The starting design was a nanobody set against a bacterial inosine-5'-monophosphate dehydrogenase, with its second binding loop, CDR2, lying between a helix and a strand of the target. All poses and binding outcomes here came from structure prediction, and none was measured.

Target sequence: MRVEDLMTQKVFTVEPSDMIDRVFFLLHYEKVRHLPVIEKGKVVGIVSDRDLYKALGPKSNSSSITAEGTTELHVLPKKVTHIMHRGVITVTTDTYASKAANLMAENKIGALPVVDAKNKLVGILSATDILKVFAKLEHANEKRVEKIANTHK

Starting nanobody: QVQLQESGGGLVQAGGSLRLSCAVSGSTFSTYVMGWYRQAPGKQREFVASIFPDGFKLYRDSVKGRFTISRDNAKNTVYLQMNSLKPEDTAVYYCNAIPPAKDRSLRSPEYWGQGTQVTVSS

Predicted complex (target, then binder):
Amino acid sequence: MRVEDLMTQKVFTVEPSDMIDRVFFLLHYEKVRHLPVIEKGKVVGIVSDRDLYKALGPKSNSSSITAEGTTELHVLPKKVTHIMHRGVITVTTDTYASKAANLMAENKIGALPVVDAKNKLVGILSATDILKVFAKLEHANEKRVEKIANTHK
Amino acid sequence: QVQLQESGGGLVQAGGSLRLSCAVSGSTFSTYVMGWYRQAPGKQREFVASIFPDGFKLYRDSVKGRFTISRDNAKNTVYLQMNSLKPEDTAVYYCNAIPPAKDRSLRSPEYWGQGTQVTVSS
């Protein structure tokens, strides 16, 4: 399998100068977990829901921004550029899914922007996308093993 | 066309209260993220509060415990209750509306009101 077989093609993005209220809007309202940061048509960073703790005000309700039952958050006036990860690892559509999975595991990252030869964003691949495929393949293998075991009775 | 009309601004003493209202024309108000921004003279416009369709609220930390955002979908109106007002809250307050994105590759349009002046005297 290659990245293009697993990736999400239409991706919400933000810019370095965007305020973090825009990030909260996209993550909460559009139900995404990762946002590529685009500047002058190129990928310059990535922001996830986990990076938002850097933008929370100093108080107790900042400990669990993704917890079920959270009804409000209080945020500092920060820009995307102040919370984003730079030095983004990207892949292409032709990259093998196994290589992409290794990149995520080795670098402890949850998503990889998918770019073309000019570093233009064409999709995103998440660790969740890979795990969903693994679950389907492993479930099918378990059924095959059970079927073989039953024929030897 | 979405149009926004703010009201409820004015002059108030420090420690006082004001309630801003923003009436929104057009269909599908219930799907919008509604918000309040403010701009003091010589400063950049800054986020104050927003309320999502599911009732989730986001506040600028400096207004914590003093401001409350709410919405009434039947009246197509968003409110900002401002209590314990301080001179630094003096600004033009703008209502903002963000509809759902039609295409993930495009940034959603944002609609803005004309603003209402809030002046907090010491």
């Amino acid at each position: 399998m290659r990245v293009e077989d697993l990736m999400t093609q239409k991706v919400f993005t933000v810019e370095p100068s965007d305020m973090i209220d825009r990030v909260f809007f996209l993550l909460h309202y559009e139900k995404v977990r990762h946002l590529p940061v685009i500047e002058k048509g190129k990928v310059v960073g990535i922001v996830s829901d986990r990076d938002l703790y850097k933008a929370l005000g100093p108080k107790s309700n900042s400990s669990s921004i993704t917890a079920e039952g959270t009804t409000e958050l209080h945020v500092l006036p920060k820009k995307v550029t102040h919370i984003m990860h730079r030095g983004v690892i990207t892949v292409t559509t032709d990259t093998y899914a196994s290589k992409a999975a290794n990149l995520m595991a080795e670098n402890k990252i949850g998503a990889l922007p998918v770019v073309d030869a000019k570093n233009k964003l064409v999709g995103i691949l998440s660790a969740t996308d890979i795990l969903k495929v693994f679950a389907k393949l492993e479930h099918a293998n378990e059924k095959r093993v059970e079927k073989i075991a039953n024929t030897h009775k | 066309q979405v149009q926004l009309q703010e009201s409820g601004g004015g002059l108030v003493q420090a420690g006082g209260s004001l309630r801003l209202s923003c009436a929104v024309s057009g269909s599908t108000f219930s799907t919008y993220v509604m918000g309040w921004y403010r701009q003091a003279p010589g400063k950049q416009r800054e986020f104050v509060a927003s309320i999502f369709p599911d009732g989730f609220k986001l506040y600028r930390d400096s207004v914590k415990g003093r401001f409350t955002i709410s919405r009434d979908n039947a009246k197509n109106t968003v409110y900002l209750q401002m209590n314990s007002l301080k001179p630094e809250d003096t600004a033009v307050y703008y209502c903002n509306a963000i509809p759902p994105a039609k295409d993930r590759s495009l940034r959603s349009p944002e609609y803005w009101g004309q603003g209402t002046q809030v002046t907090v005297s010491s």

Residues are numbered sequentially along each chain, not by an antibody scheme. The binder's Phe52 rested on the target helix at Phe25, His28 and Tyr29, while binder residues 57, 59 and 61 formed backbone hydrogen bonds with the target strand at Thr71, Leu73 and Val75. CDR3 reached toward target Lys10 and Phe12. Each round mutated the incumbent, the best binder so far.

Round 1 changed isoleucine 98 to lysine and serine 105 to asparagine. The prediction placed this variant above the starting design, making it the incumbent. Lys98 lay against target Phe25 as isoleucine had, plausibly using the hydrocarbon part of its side chain. Asn105 added a hydrogen bond to the backbone of target Val11, where serine had no steady contact.

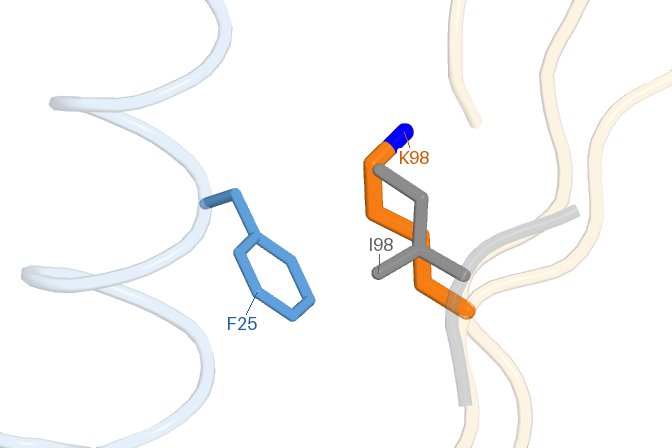
Isoleucine 98 to lysine beside target Phe25, with the old side chain gray, the new one orange and target residues blue. Throughout, dashed lines are the polar contacts of just the one model drawn; a bond that most other predictions lack is treated as absent in the text.

With phenylalanine 52 to histidine and tyrosine 59 to methionine applied in round 2, predicted binding was greatly reduced. Met59 preserved tyrosine's strand contacts, but His52 kept only target His28, losing Phe25 and Tyr29. The smaller, polar ring probably suited this aromatic patch poorly.

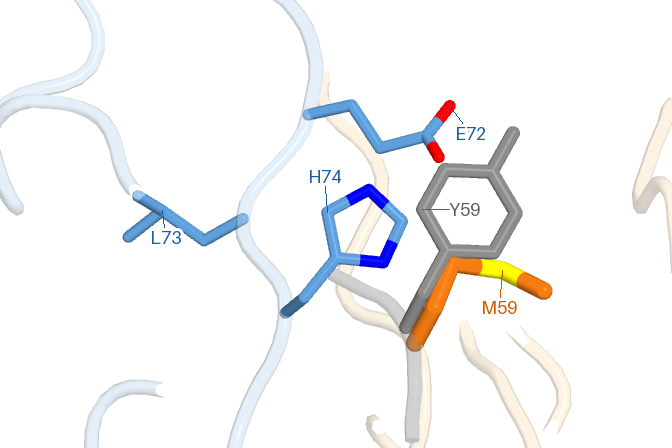
Tyrosine 59 to methionine beside target Glu72, Leu73 and His74.

Round 3 paired phenylalanine 52 to valine with phenylalanine 56 to methionine, and the computed verdict was strongly destabilizing for binding. Met56 retained most of its predecessor's contacts, whereas Val52 only grazed target His28. Binder Lys98 gained a salt bridge to target Asp21 but left Phe25. Lost cover over the helix was again the likely cost.

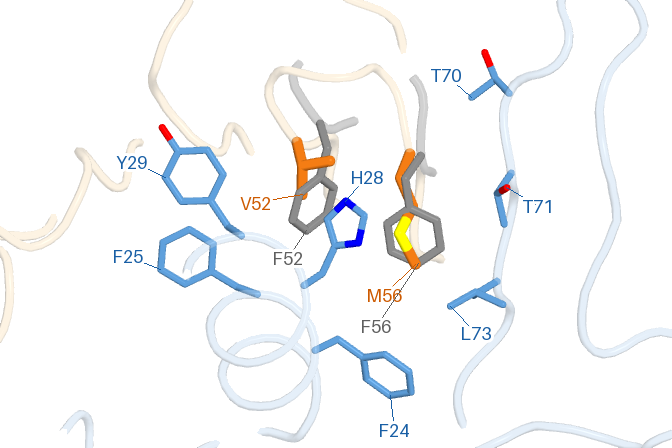
Phenylalanine 52 to valine and phenylalanine 56 to methionine among target Phe25, His28, Tyr29 and Leu73.

Following tyrosine 32 to leucine, phenylalanine 56 to isoleucine, proline 100 to histidine and aspartate 103 to serine in round 4, predicted binding was enhanced, and all were carried forward. Ile56 traded strand contacts for target Phe24 while keeping His28. His100 still touched target Tyr29 and added hydrogen bonds to it and Glu30, something proline is poorly equipped to do. Binder positions 32 and 103 had little contact before or after. No mutation could be credited alone.

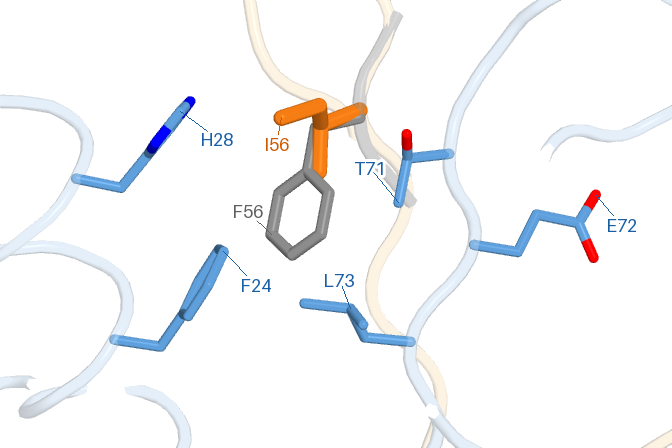
Phenylalanine 56 to isoleucine near target Phe24, His28 and Leu73.

Round 5 combined isoleucine 56 to threonine, leucine 58 to methionine, tyrosine 59 to serine and lysine 98 to tryptophan. Modelling placed it below the incumbent. Thr56 left target Phe24 and His28 for Thr71, and Ser59 exchanged packing against Glu72 and His74 for a hydrogen bond to His74. Met58 kept leucine's partners and bulky Trp98 also reached target Arg22, but the binder's Thr31 and Val33 lost hold of target Tyr29.

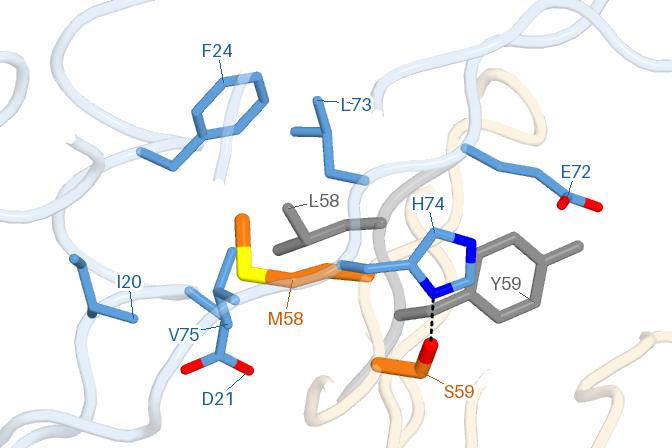
Leucine 58 to methionine and tyrosine 59 to serine beside target Asp21, Phe24, His74 and Val75.

With lysine 98 to glycine and alanine 101 to glycine in round 6, binding was expected to be much weaker. Position 98 lost target Phe25, position 101 lost Phe12 and its backbone bonds to Lys10 and Glu30, and several contacts with Tyr29 disappeared. Glycine removes packing surface and adds flexibility, which may have loosened CDR3.

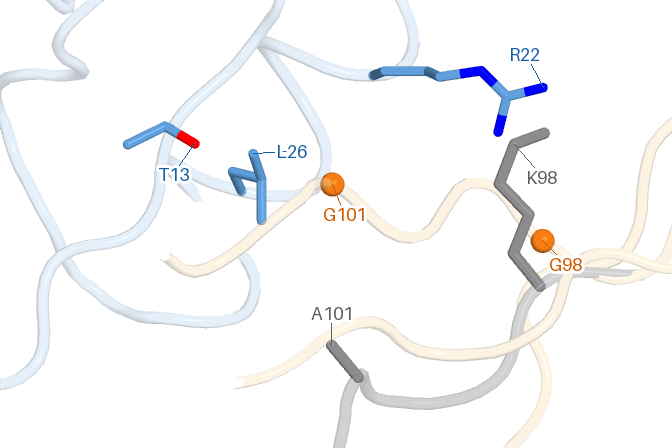
Lysine 98 to glycine and alanine 101 to glycine near target Thr13, Arg22 and Leu26, with the old binder laid onto the new pose.

Round 7 changed phenylalanine 52 to tyrosine, proline 99 to arginine, serine 103 to threonine and serine 108 to aspartate, a set predicted to destabilize binding. Tyr52 hydrogen-bonded to the backbone of target Phe25 but lost Tyr29. Asp108 formed a salt bridge with target Arg22, perhaps offset by repulsion from nearby Glu30. Arg99 and Thr103, like their predecessors, made little or no contact.

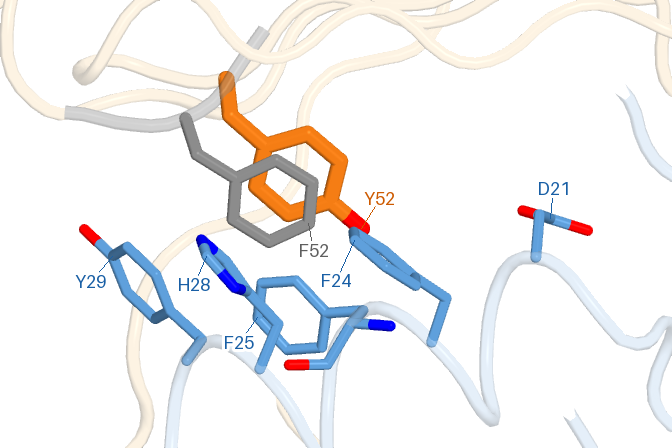
Phenylalanine 52 to tyrosine among target Phe24, Phe25, His28 and Tyr29.

Following tyrosine 59 to histidine and proline 99 to asparagine in round 8, modelled binding improved, giving a new incumbent. His59 kept the strand contacts and added a hydrogen bond to target Glu72. Asn99 hydrogen-bonded to target Tyr29, which proline had only brushed. Elsewhere, binder Ser103 and Leu106 gained contacts with target Lys10 and Phe12, respectively. Adding polar bonds while preserving packing probably helped.

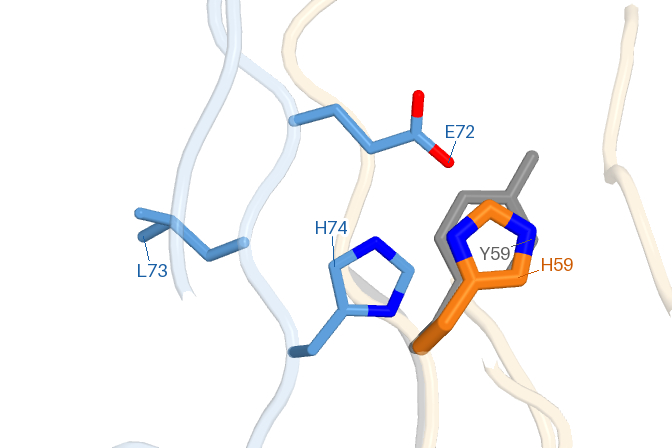
Tyrosine 59 to histidine beside target Glu72, Leu73 and His74.

Round 9 tried leucine 32 to isoleucine and serine 108 to glutamine. The prediction put it about level with the incumbent, which stayed. Position 32 remained peripheral. Gln108 kept target Phe25 and added a hydrogen bond to Arg22, but other CDR3 contacts around target Lys10 and Val11 were reshuffled, with no apparent net gain.

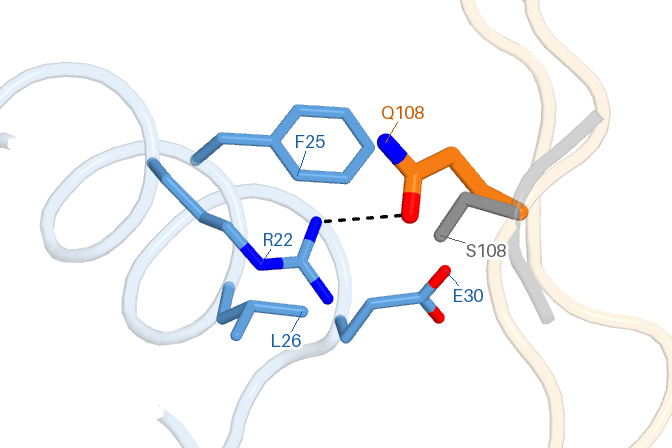
Serine 108 to glutamine near target Arg22, Phe25 and Glu30.

With isoleucine 56 to glutamate, alanine 101 to leucine, leucine 106 to methionine and serine 108 to asparagine in round 10, predicted binding fell sharply. Glu56 hydrogen-bonded to target His28 but gave up Phe24. Leu101 lost alanine's backbone bond to target Glu30, and Met106 largely withdrew from target residues 10 to 12. New polar contacts, including one from Asn108 to target Glu30, apparently could not compensate.

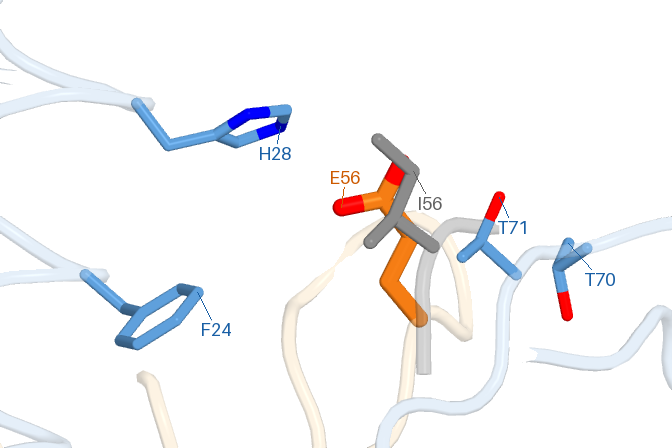
Isoleucine 56 to glutamate near target Phe24, His28 and Thr71.

Round 11 made leucine 58 to isoleucine and serine 103 to aspartate. The computed verdict was roughly neutral, and neither was kept. Ile58 held target Phe24 and Val75 but lost Asp21 and Leu73, while Asp103 replaced a backbone bond to target Lys10 with a salt bridge. The effects may have been small or may have cancelled.

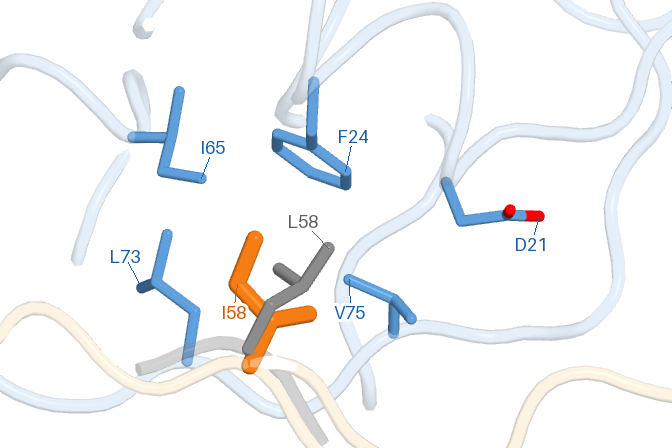
Leucine 58 to isoleucine among target Asp21, Phe24, Leu73 and Val75.

Following isoleucine 56 to leucine and serine 103 to glycine in round 12, predicted binding was essentially unaltered, and the incumbent remained. Leu56 swapped target Phe24 for Leu73, and Gly103 lost the bond to target Lys10. A similar hydrophobic side chain seemed acceptable at 56, and the contact at 103 looked dispensable.

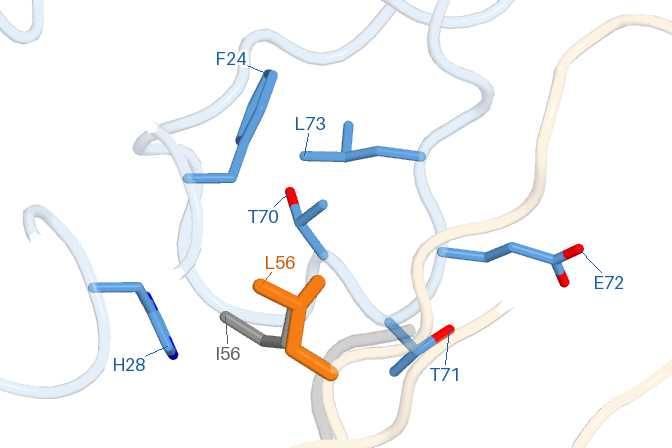
Isoleucine 56 to leucine near target Phe24, His28 and Leu73.

Round 13 combined leucine 32 to phenylalanine, isoleucine 56 to arginine, leucine 58 to lysine and asparagine 99 to valine. Modelling placed it far below the incumbent. No reliable pose emerged, so contacts could not explain the result. Putting positive charges where hydrophobic residues had covered target Phe24 was one plausible cause, and valine could not have made asparagine's side-chain hydrogen bond.

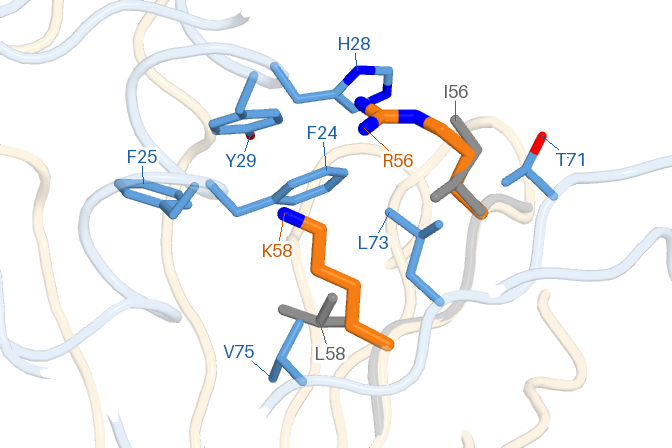
Isoleucine 56 to arginine and leucine 58 to lysine near target Phe24, His28 and Val75, with the variant laid onto the earlier pose.

With proline 53 to isoleucine, aspartate 54 to leucine, lysine 98 to arginine and leucine 106 to valine in round 14, expected binding was greatly reduced. The complex again could not be placed with confidence. The original residues had touched target Tyr29, His28, Phe25 and residues 10 to 12, respectively. Replacing proline and a hydrogen-bonding aspartate may have disturbed the CDR2 turn.

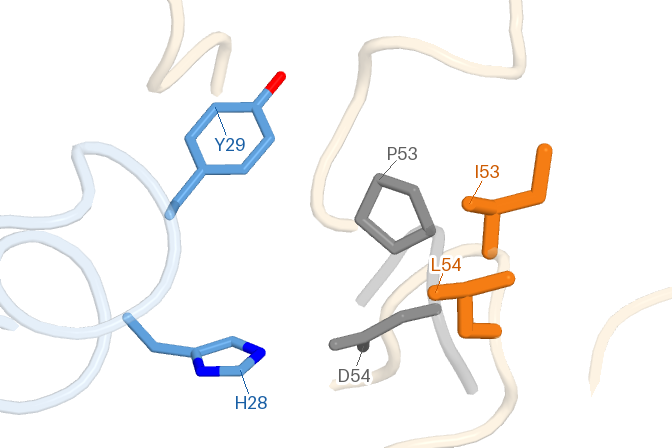
Proline 53 to isoleucine and aspartate 54 to leucine near target His28 and Tyr29, with the variant laid onto the earlier pose.

Round 15 introduced threonine 31 to serine, histidine 59 to tyrosine, lysine 98 to arginine and histidine 100 to arginine, together predicted to destabilize binding. Ser31 kept its backbone bond to target Tyr29, and Arg98 gained a salt bridge to target Asp21. However, Tyr59 lost the hydrogen bond to target Glu72, and Arg100 lost Glu30 while approaching the target's like-charged Lys31.

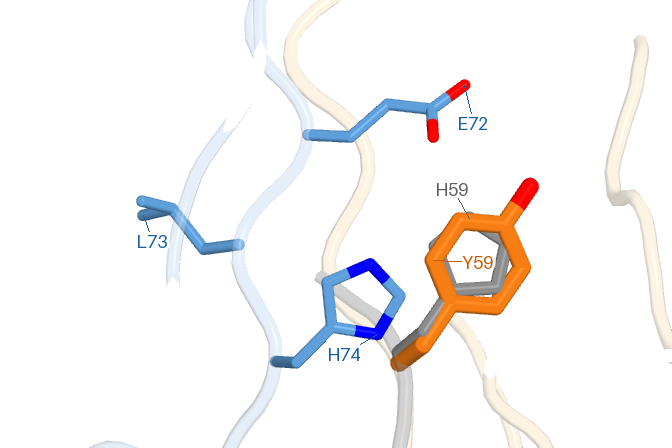
Histidine 59 to tyrosine beside target Glu72, Leu73 and His74.

Following leucine 58 to phenylalanine and arginine 104 to lysine in round 16, predicted binding was much reduced. Position 104 stayed marginal and Phe58 kept leucine's partners, but the pose shifted, breaking contacts from binder Thr31 and Val33 to target Tyr29, and from binder Tyr37 to target Asp21. The ring may have been too bulky for its site.

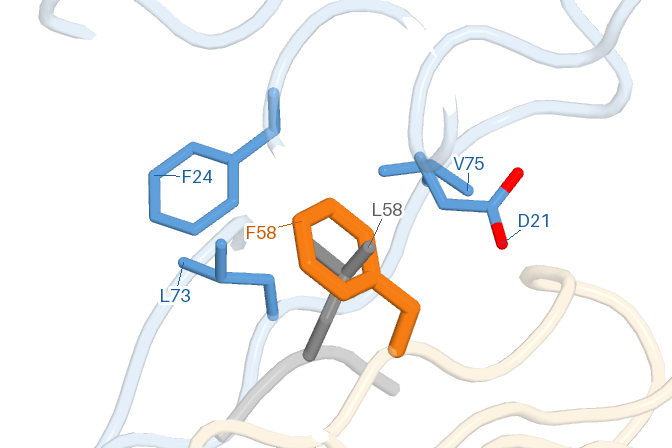
Leucine 58 to phenylalanine among target Asp21, Phe24, Leu73 and Val75.

The best design was the round 8 incumbent, carrying the mutations of rounds 1, 4 and 8. Its interface was confidently modelled, and its predicted binding was far better than the starting design's.

Final nanobody: QVQLQESGGGLVQAGGSLRLSCAVSGSTFSTLVMGWYRQAPGKQREFVASIFPDGIKLHRDSVKGRFTISRDNAKNTVYLQMNSLKPEDTAVYYCNAKNHAKSRNLRSPEYWGQGTQVTVSS

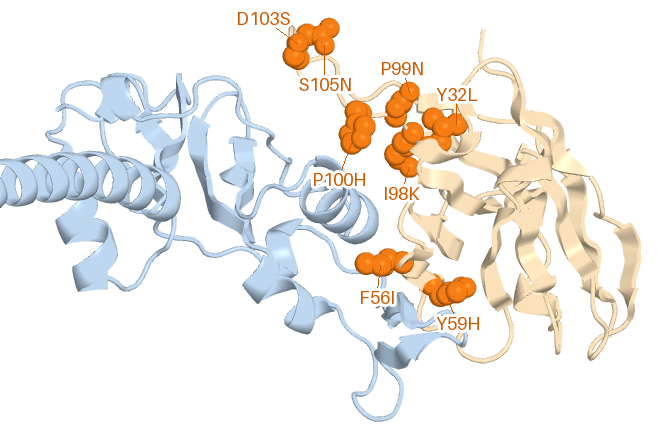
The final complex, with the target pale blue, the binder pale orange and side chains that differ from the start as orange spheres.

For this target, the predictions favored hydrophobic cover over Phe24, Phe25, His28 and Tyr29, alongside backbone pairing with the strand from Thr71 to Val75. On the binder, that meant phenylalanine at 52 and leucine or isoleucine at 56 and 58, with Pro53 and Asp54 retained. Around that core, they favored hydrogen bonds from His59, Asn99 and His100 to target Glu72, Tyr29 and Glu30, with binder Lys98 against target Phe25, and binder Ala101 and Leu106 against target Phe12. Binder positions 32 and 103 appeared tolerant.

Because mutations always came in groups, these preferences remain inferences. The predictions argued against replacing the binder's Phe52, placing charge at 56 or 58, putting a ring at 58, or introducing glycines at 98 and 101, and a new salt bridge was never by itself a sign of improvement.